# Fitting a helical minibinder to a surface of mixed chemistry

A site built mostly from loops poses two chemical problems at once. Its exposed backbone and charged side chains need partners to replace the water they lose on binding, while the nonpolar groups between them need close packing. Here a 69-residue minibinder faces such a site on a sulfatase-modifying factor enzyme-like domain-containing protein. All structures and binding effects described are computed, not measured.

Target sequence: MTIKIEMVEIPASQDQGISSFKIGKYTITQAQYEAVIGTNPSHFQGNPQNPVESVSYDDAQVFCQKLSQITGKTYRLPTEAEWEYACRAGTTTKYYFGDDVNQLEDYAWYCGNSEGTTHPVGLKLSNAWGLYDMHGNVWEWCIDKCLRGGSWGDIPYFCRSVISDDFGHGDSLNTLGFRVVCDN

Starting binder: MIGYEDLTKELKEDIKEFLENGEPGDPKSILFALNSEDEEDIEEGRKYYEEYRDRMPKRLRDLFDEILK

Predicted complex (target, then binder):
Amino acid sequence: MTIKIEMVEIPASQDQGISSFKIGKYTITQAQYEAVIGTNPSHFQGNPQNPVESVSYDDAQVFCQKLSQITGKTYRLPTEAEWEYACRAGTTTKYYFGDDVNQLEDYAWYCGNSEGTTHPVGLKLSNAWGLYDMHGNVWEWCIDKCLRGGSWGDIPYFCRSVISDDFGHGDSLNTLGFRVVCDN
Amino acid sequence: MIGYEDLTKELKEDIKEFLENGEPGDPKSILFALNSEDEEDIEEGRKYYEEYRDRMPKRLRDLFDEILK
């Protein structure tokens, strides 16, 4: 079985002490999760290209471990610093498109447009580095047991590049998913 | 101001159920915005509470109405 995770190369940042790495172009989809784990825990099923959700921090870690075993590469969750660096793609604004919340609907699935559910990855506009859904859709687990990006259910405040949330690592809400990184 | 961790078990369950029913306007989101030190964030929280309050169960509405007195 061949598992395909589209990755984007992220340049090193001397200023932030971040070495170059690859990050998933999208959050892990339900299809990808099921292919690696053998089950689909998600609440919002029907389209296998929706992000996986209803996964705990420990579930996301097991996914990374198994994916690494299958591929022979080292996959892991991003640090918060790596996640934010990739999300910002060089910006210092509230969102990677700027500060105008009226543009959020073009880039994100959030409370104002989600209609109460996740949506397939990659349907909104990407950031400057070609990464999708880093604002909205699902919160994304980081290795530090924090969450980034906001979800389909969140107001714009929680979708900002800088905002972090400290859910307990045992939480597995239908708003919580993840994306992976791979070291160079 | 009352944070998410100060909420009763019943209120936390109301929030979880709200999300499980596919309701947008996560009350946890609104609560965090209302607890911000930035007036712009507080106003965002007020705006979204007014937009979504009619979808919330009474116990959650009572919480937010008390906070916003």
């Amino acid at each position: 079985m061949t598992i395909k995770i589209e990755m984007v190369e992220i340049p090193a940042s001397q200023d932030q002490g971040i070495s170059s790495f690859k990050i998933g172009k999208y959050t892990i989809t339900q299809a990808q999760y099921e292919a690696v784990i053998g089950t689909n825990p998600s609440h919002f099923q029907g389209n296998p290209q929706n992000p996986v959700e209803s996964v705990s921090y420990d579930d996301a870690q097991v996914f990374c471990q198994k994916l690494s075993q299958i591929t022979g590469k080292t996959y892991r969750l991003p640090t918060e610093a790596e996640w934010e660096y990739a999300c910002r793609a060089g910006t210092t604004t509230k969102y990677y498109f700027g500060d105008d919340v009226n543009q959020l609907e073009d880039y994100a699935w959030y409370c104002g447009n989600s209609e109460g559910t996740t949506h397939p990855v990659g349907l909104k506009l990407s950031n400057a580095w070609g990464l999708y859904d880093m604002h909205g859709n699902v919160w994304e687990w980081c290795i530090d047991k924090c969450l980034r990006g906001g979800s389909w259910g969140d107001i714009p405040y929680f979708c900002r590049s800088v905002i972090s949330d400290d859910f307990g690592h045992g939480d597995s809400l239908n708003t919580l998913g993840f994306r992976v990184v791979c070291d160079n | 101001m009352i944070g998410y961790e100060d909420l009763t078990k019943e209120l936390k369950e109301d929030i979880k159920e709200f999300l499980e029913n596919g309701e947008p306007g996560d009350p946890k989101s609104i609560l965090f915005a209302l607890n911000s030190e930035d007036e712009e964030d507080i106003e965002e929280g007020r705006k979204y509470y007014e937009e979504y309050r009619d979808r919330m169960p009474k116990r959650l509405r009572d919480l937010f109405d008390e906070i916003l007195k």

At the start, binder helix 1 lies against target L173, N174 and T175, and the following loop pairs with the backbone of target G153. Helices 2 and 3 cover target I155, P156, Y157 and F158. Each variant is made from the running best, initially this design, and edits always refer to the binder.

## 1. P24Y/K28F/Y48I

With P24Y/K28F/Y48I, the modelled complex seems far more loosely bound. Before the edits, binder P24 and Y48 both touch target C111, Y48 also covers target I155 and P156, and binder K28 forms a salt bridge with target D165. Phenylalanine cannot keep that charge pairing, but the variant has no reliable pose, and no single edit can be blamed.

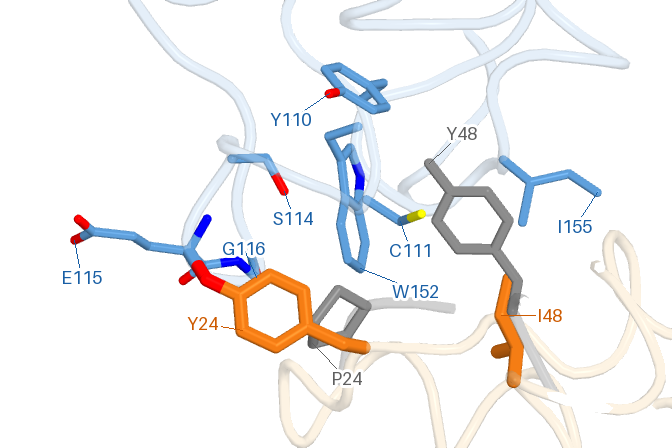
P24Y and Y48I near target C111, W152 and I155, with old side chains gray, new ones orange and target residues blue. Throughout, dashed lines are the polar contacts of just the one model drawn; some don't hold up in repeat predictions, and the text doesn't count them.

## 2. E44D

Once E44D is in the sequence, predicted affinity is lower. Binder E44 lies along target I155, P156 and Y157 and hydrogen-bonds to the Y157 backbone, whereas D44 makes no lasting contact. Aspartate keeps the charge but is one methylene shorter, so reach is the likely problem.

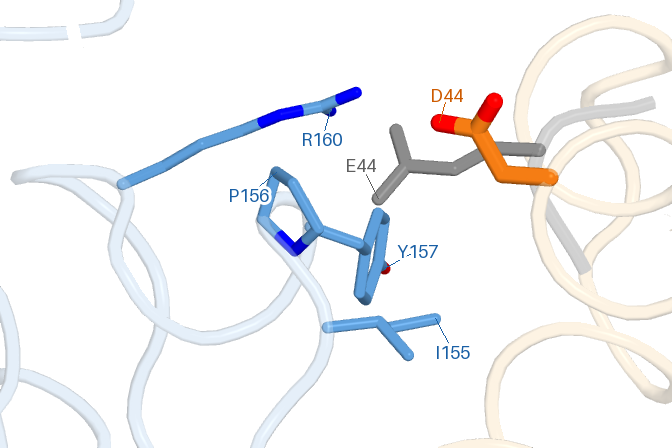
E44D beside target I155, P156, Y157 and R160.

## 3. P24G/S29L

Against the running best, P24G/S29L is predicted to be far worse. Binder P24 originally rests on target C111, while S29 hydrogen-bonds to target D154 and fits against I155 and F158. The variant cannot be placed with confidence. Leucine may crowd the serine's space, glycine may loosen the loop, or both.

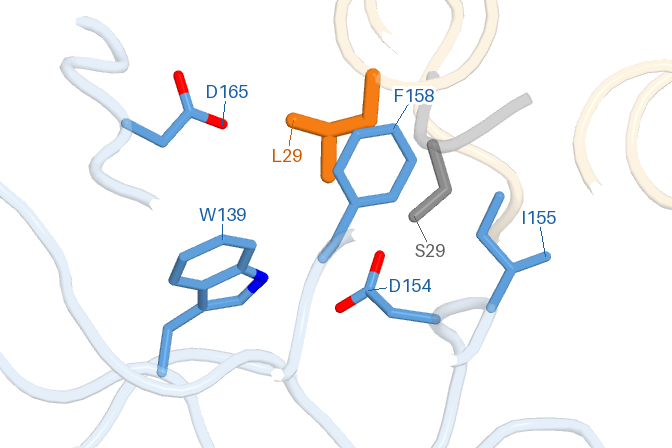
S29L among target D154, I155 and F158.

## 4. L19I/F32E

Within the binder, L19I/F32E increases computed affinity for the target. Binder I19 keeps the backbone hydrogen bond to target N174 and the contact with T175, and now also reaches W152. Binder E32 retains target F158 but gives up Y157, and binder S29 gains a hydrogen bond to the target I155 backbone. Isoleucine's branching may suit the tryptophan surface, though neither edit is tested alone. Both are carried forward in the new running best.

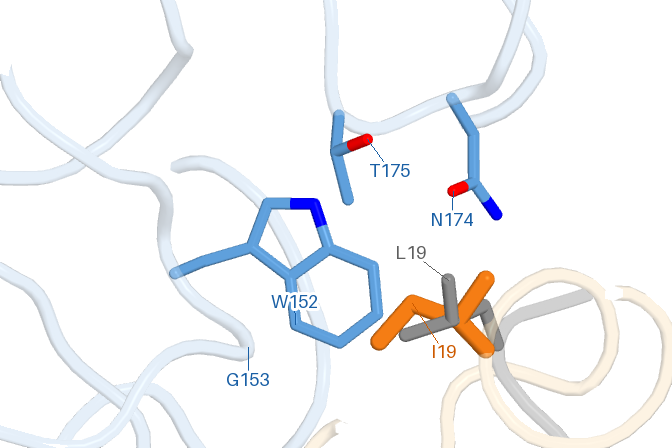
L19I beside target W152, N174 and T175.

## 5. E5D/A33E/E40K

E5D/A33E/E40K is worth a look, because it greatly impairs predicted binding. Binder K40 loses the salt bridge that E40 makes with target K94. Binder E33 touches target I155 as well as Y157, which may be a costly place for a charge. Position 5 stays off the interface, while binder I19 and S29 both lose contacts.

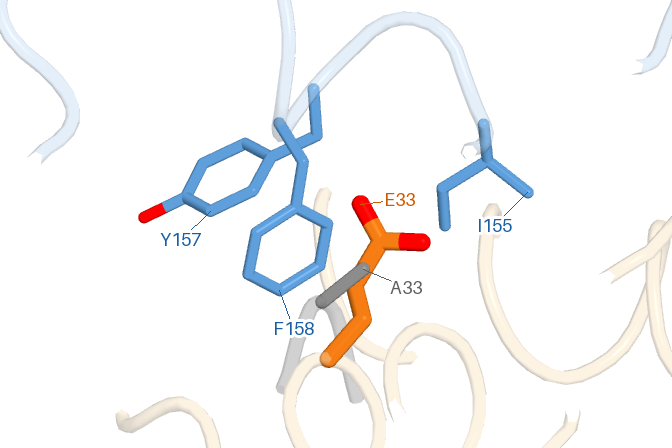
A33E against target I155, Y157 and F158.

## 6. I19Y/K28M/S36F

With I19Y/K28M/S36F, the predicted complex seems much more loosely bound. Binder Y19 trades target W152 and T175 for L173, and neutral M28 loses the salt bridge to target D165. Binder F36 meets target Y157 and F158, where serine only grazes Y157. Meanwhile, binder G25 and S29 lose their hydrogen bonds to the target backbone. The added aromatic packing apparently cannot repay these losses.

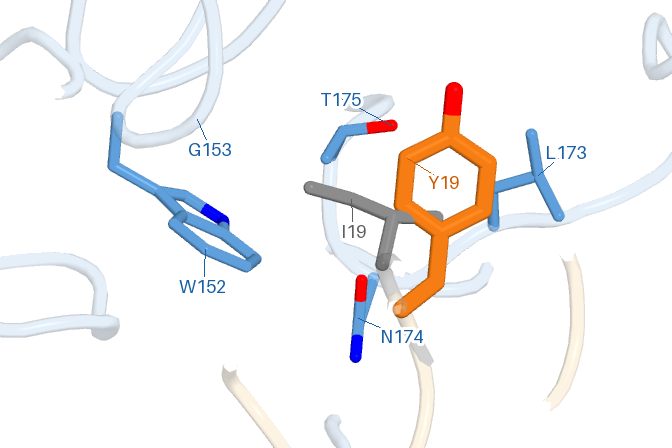
I19Y near target W152, L173, N174 and T175.

## 7. G25A

Once G25A is in the sequence, affinity is expected to be lower. Binder A25 touches target C111 but lacks glycine's backbone hydrogen bond with target G153. Binder P24 and Y52 also lose their packing against C111, suggesting that one added methyl group displaces two useful neighbours.

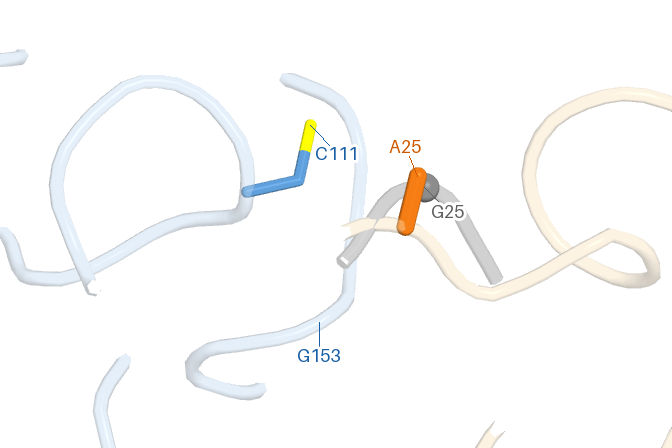
G25A beside target C111 and G153.

## 8. D26P

Compared with the running best, D26P is computed to be far worse. Binder P26 touches target D154, but the backbone hydrogen bond with target G153 disappears. Proline has no amide hydrogen and restricts the backbone, either of which could explain this. The disturbance extends to binder I19, which loses target W152, N174 and T175.

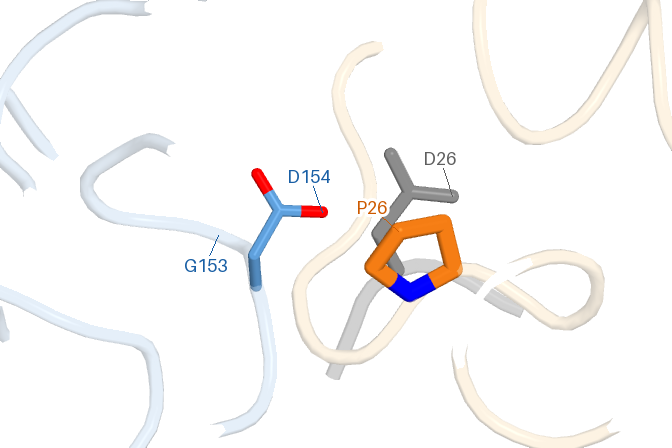
D26P beside target G153 and D154.

## 9. D26N

Within the binder, D26N increases predicted affinity. Binder D26 places a negative charge close to target D154. N26 instead hydrogen-bonds to that residue and packs against it, while keeping the backbone bond with target G153. Replacing repulsion with a donor of similar size probably outweighs two losses, the contact of binder I19 with target T175 and the bond from binder S29 to target D154. D26N joins L19I/F32E in the running best.

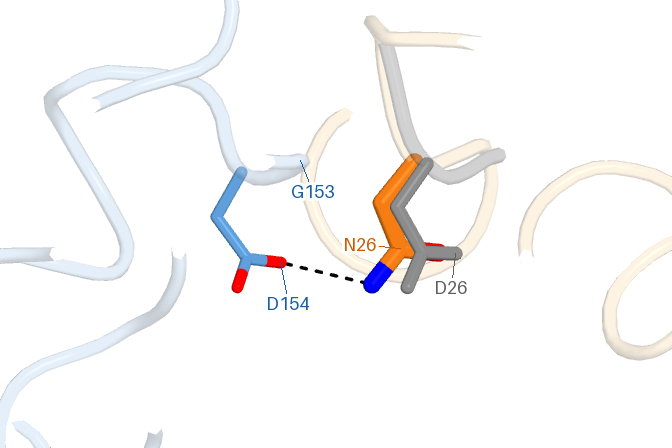
D26N beside target G153 and D154.

## 10. E5F/S36L/Y48W

E5F/S36L/Y48W sharply impairs modelled binding, leaving no trustworthy pose. In the running best, binder E5 has no steady partner and S36 only brushes target Y157, but Y48 fits against target C111, I155 and P156. An oversized tryptophan is therefore a plausible cause, although the other edits cannot be excluded.

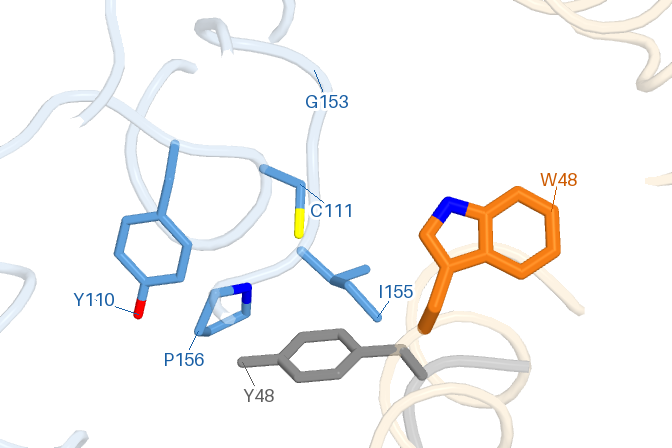
Y48W near target C111, I155 and P156, with the variant laid onto the earlier design's pose.

## 11. E20D/P24L/N26I

With E20D/P24L/N26I, the computed complex seems far more loosely bound. Binder D20 loses already marginal contacts, and position 24 moves from target C111 to T175. Binder I26 meets target I155 but gives up the hydrogen bonds to G153 and D154, and binder G25 also loses G153. New contacts, including a salt bridge from binder D38 to target K94, suggest a shifted pose that compensates poorly.

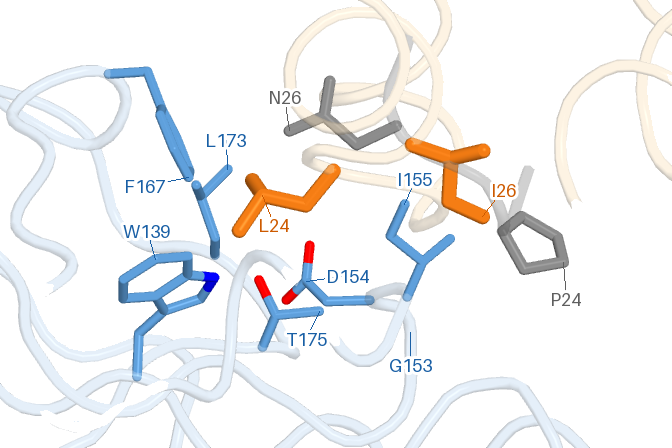
P24L and N26I near target G153, D154, I155 and T175, with the old binder laid onto the new pose.

## 12. E23D/Y48D

Once E23D/Y48D is in the sequence, predicted affinity is much lower, and no dependable pose emerges. Binder E23 only skims target W152, whereas Y48 covers target C111, I155 and P156. A short, charged aspartate is probably a poor substitute for a ring on that nonpolar patch, though its effect is not isolated.

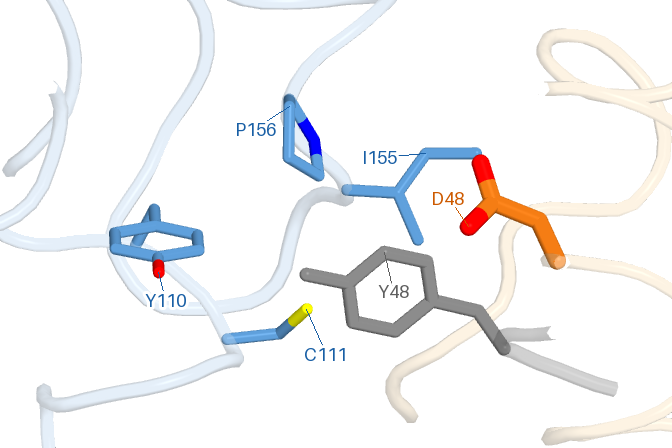
Y48D near target Y110, C111, I155 and P156.

## 13. E40D/D41E

Set against the running best, E40D/D41E is predicted to be worse. Binder E41 preserves both the packing against target Y157 and the salt bridge with target R160, but the shorter D40 no longer reaches target K94. Net charge is unchanged, so placement of the charges seems to matter.

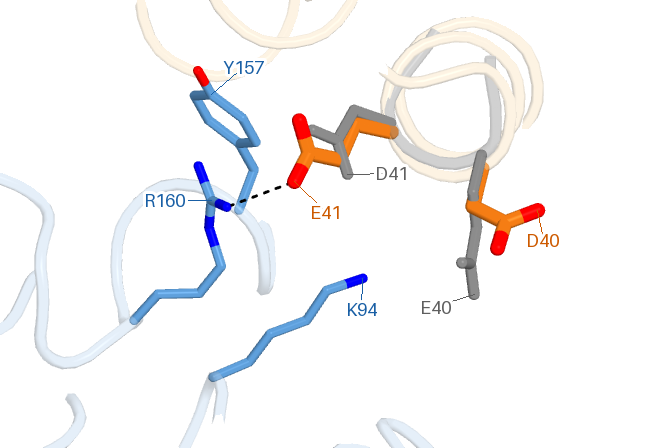
E40D and D41E near target K94, Y157 and R160.

## 14. G25A

Within the binder that now carries N26, G25A decreases predicted affinity. This time A25 keeps the backbone bond with target G153. It again touches target C111, and binder P24 and Y52 again lose their contacts there. Disruption around C111 thus explains the two alanine variants better than a lost G153 bond does.

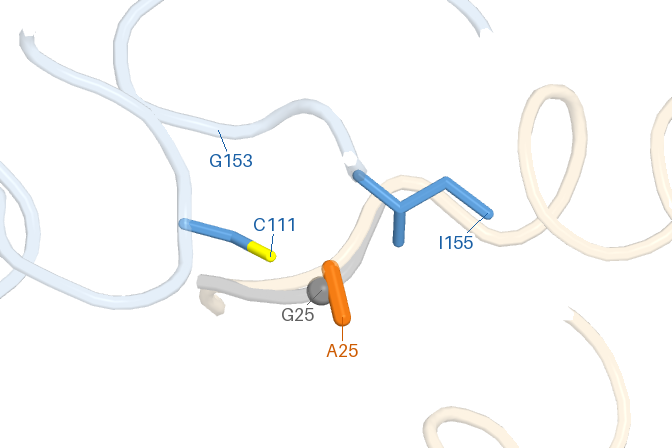
G25A near target C111, G153 and I155.

## 15. E32V

E32V is worth a look, because it hardly moves predicted binding. Binder V32 touches target Y157 in addition to F158, and binder I19, E20 and K28 each gain a contact. These gains do not explain the flat result. The running best keeps E32.

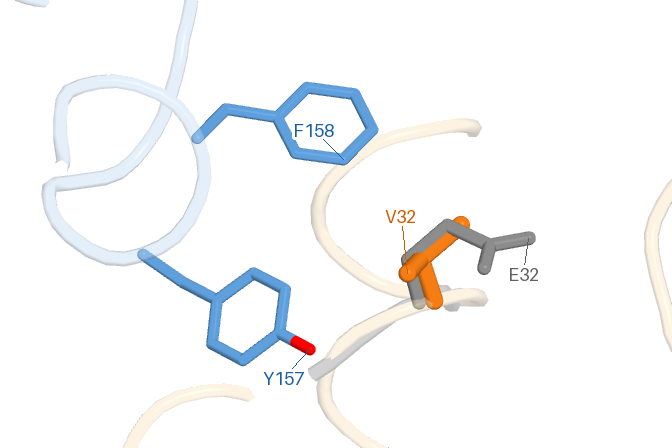
E32V beside target Y157 and F158.

## 16. A33Y/Y48H

With A33Y/Y48H, the modelled complex seems much more loosely bound, and its pose is uncertain. Binder A33 sits against target Y157, where tyrosine may not fit. Histidine, smaller and more polar than binder Y48, may also cover target C111, I155 and P156 less well.

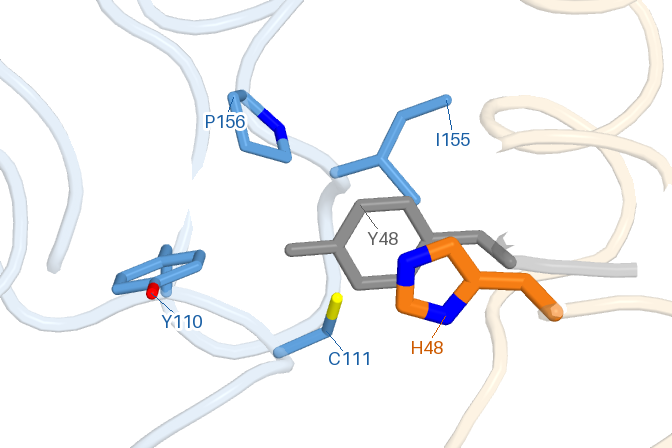
Y48H near target Y110, C111, I155 and P156.

## 17. E5K/I42R/Y52F

Once E5K/I42R/Y52F is in the sequence, predicted affinity is higher. Binder F52 still rests on target C111, without tyrosine's hydrogen bond to that residue's backbone. Binder positions 5 and 42 make no steady target contact before or after. The contacts do not explain the gain, and no one edit can take the credit. All three enter the running best.

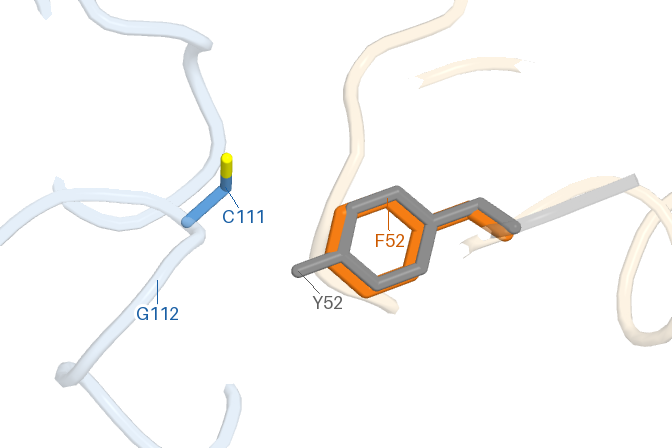
Y52F beside target C111 and G112.

## The overall best design

Variant 17, carrying E5K/L19I/D26N/F32E/I42R/Y52F, is the overall best. It has a confidently modelled interface and is predicted to bind far better than the start.

Final binder: MIGYKDLTKELKEDIKEFIENGEPGNPKSILEALNSEDEEDREEGRKYYEEFRDRMPKRLRDLFDEILK

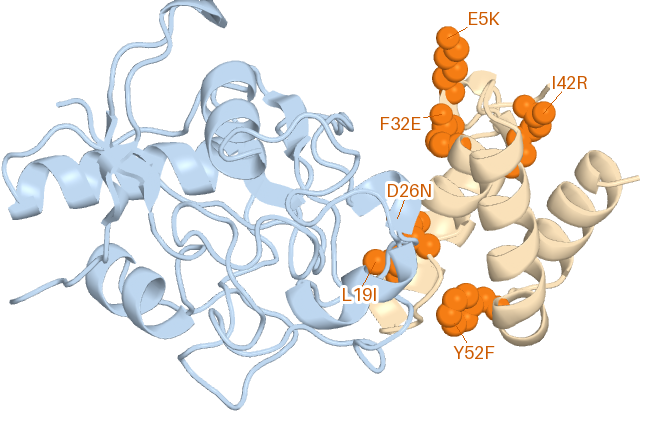
The whole final complex, with the target pale blue, the binder pale orange and side chains that differ from the start as orange spheres.

## What this target wants from a binder

The predictions favor a binder loop that pairs its backbone with target G153, with glycine at 25 and a neutral hydrogen-bond donor, asparagine, at 26 beside target D154. Around it, nonpolar side chains supply the packing: binder I19 on target W152, binder P24 and F52 on target C111, and binder Y48 across target C111, I155 and P156. Small residues at binder 29 and 33 appear to suit the close approach to target I155, Y157 and F158.

The predictions also favor charged side chains with enough reach. Binder E44 bonds to the target Y157 backbone, while binder K28, E40 and D41 pair with target D165, K94 and R160, respectively. Binder position 32 accepts glutamate or valine about equally.

The clearest things to avoid, from single edits, are alanine at 25, proline or a return to aspartate at 26, and a shortened acid at 44. Every variant replacing binder P24, K28, S29, A33, E40 or Y48 is also predicted to bind less well, but those edits come in combinations, so the case for keeping each one is less certain.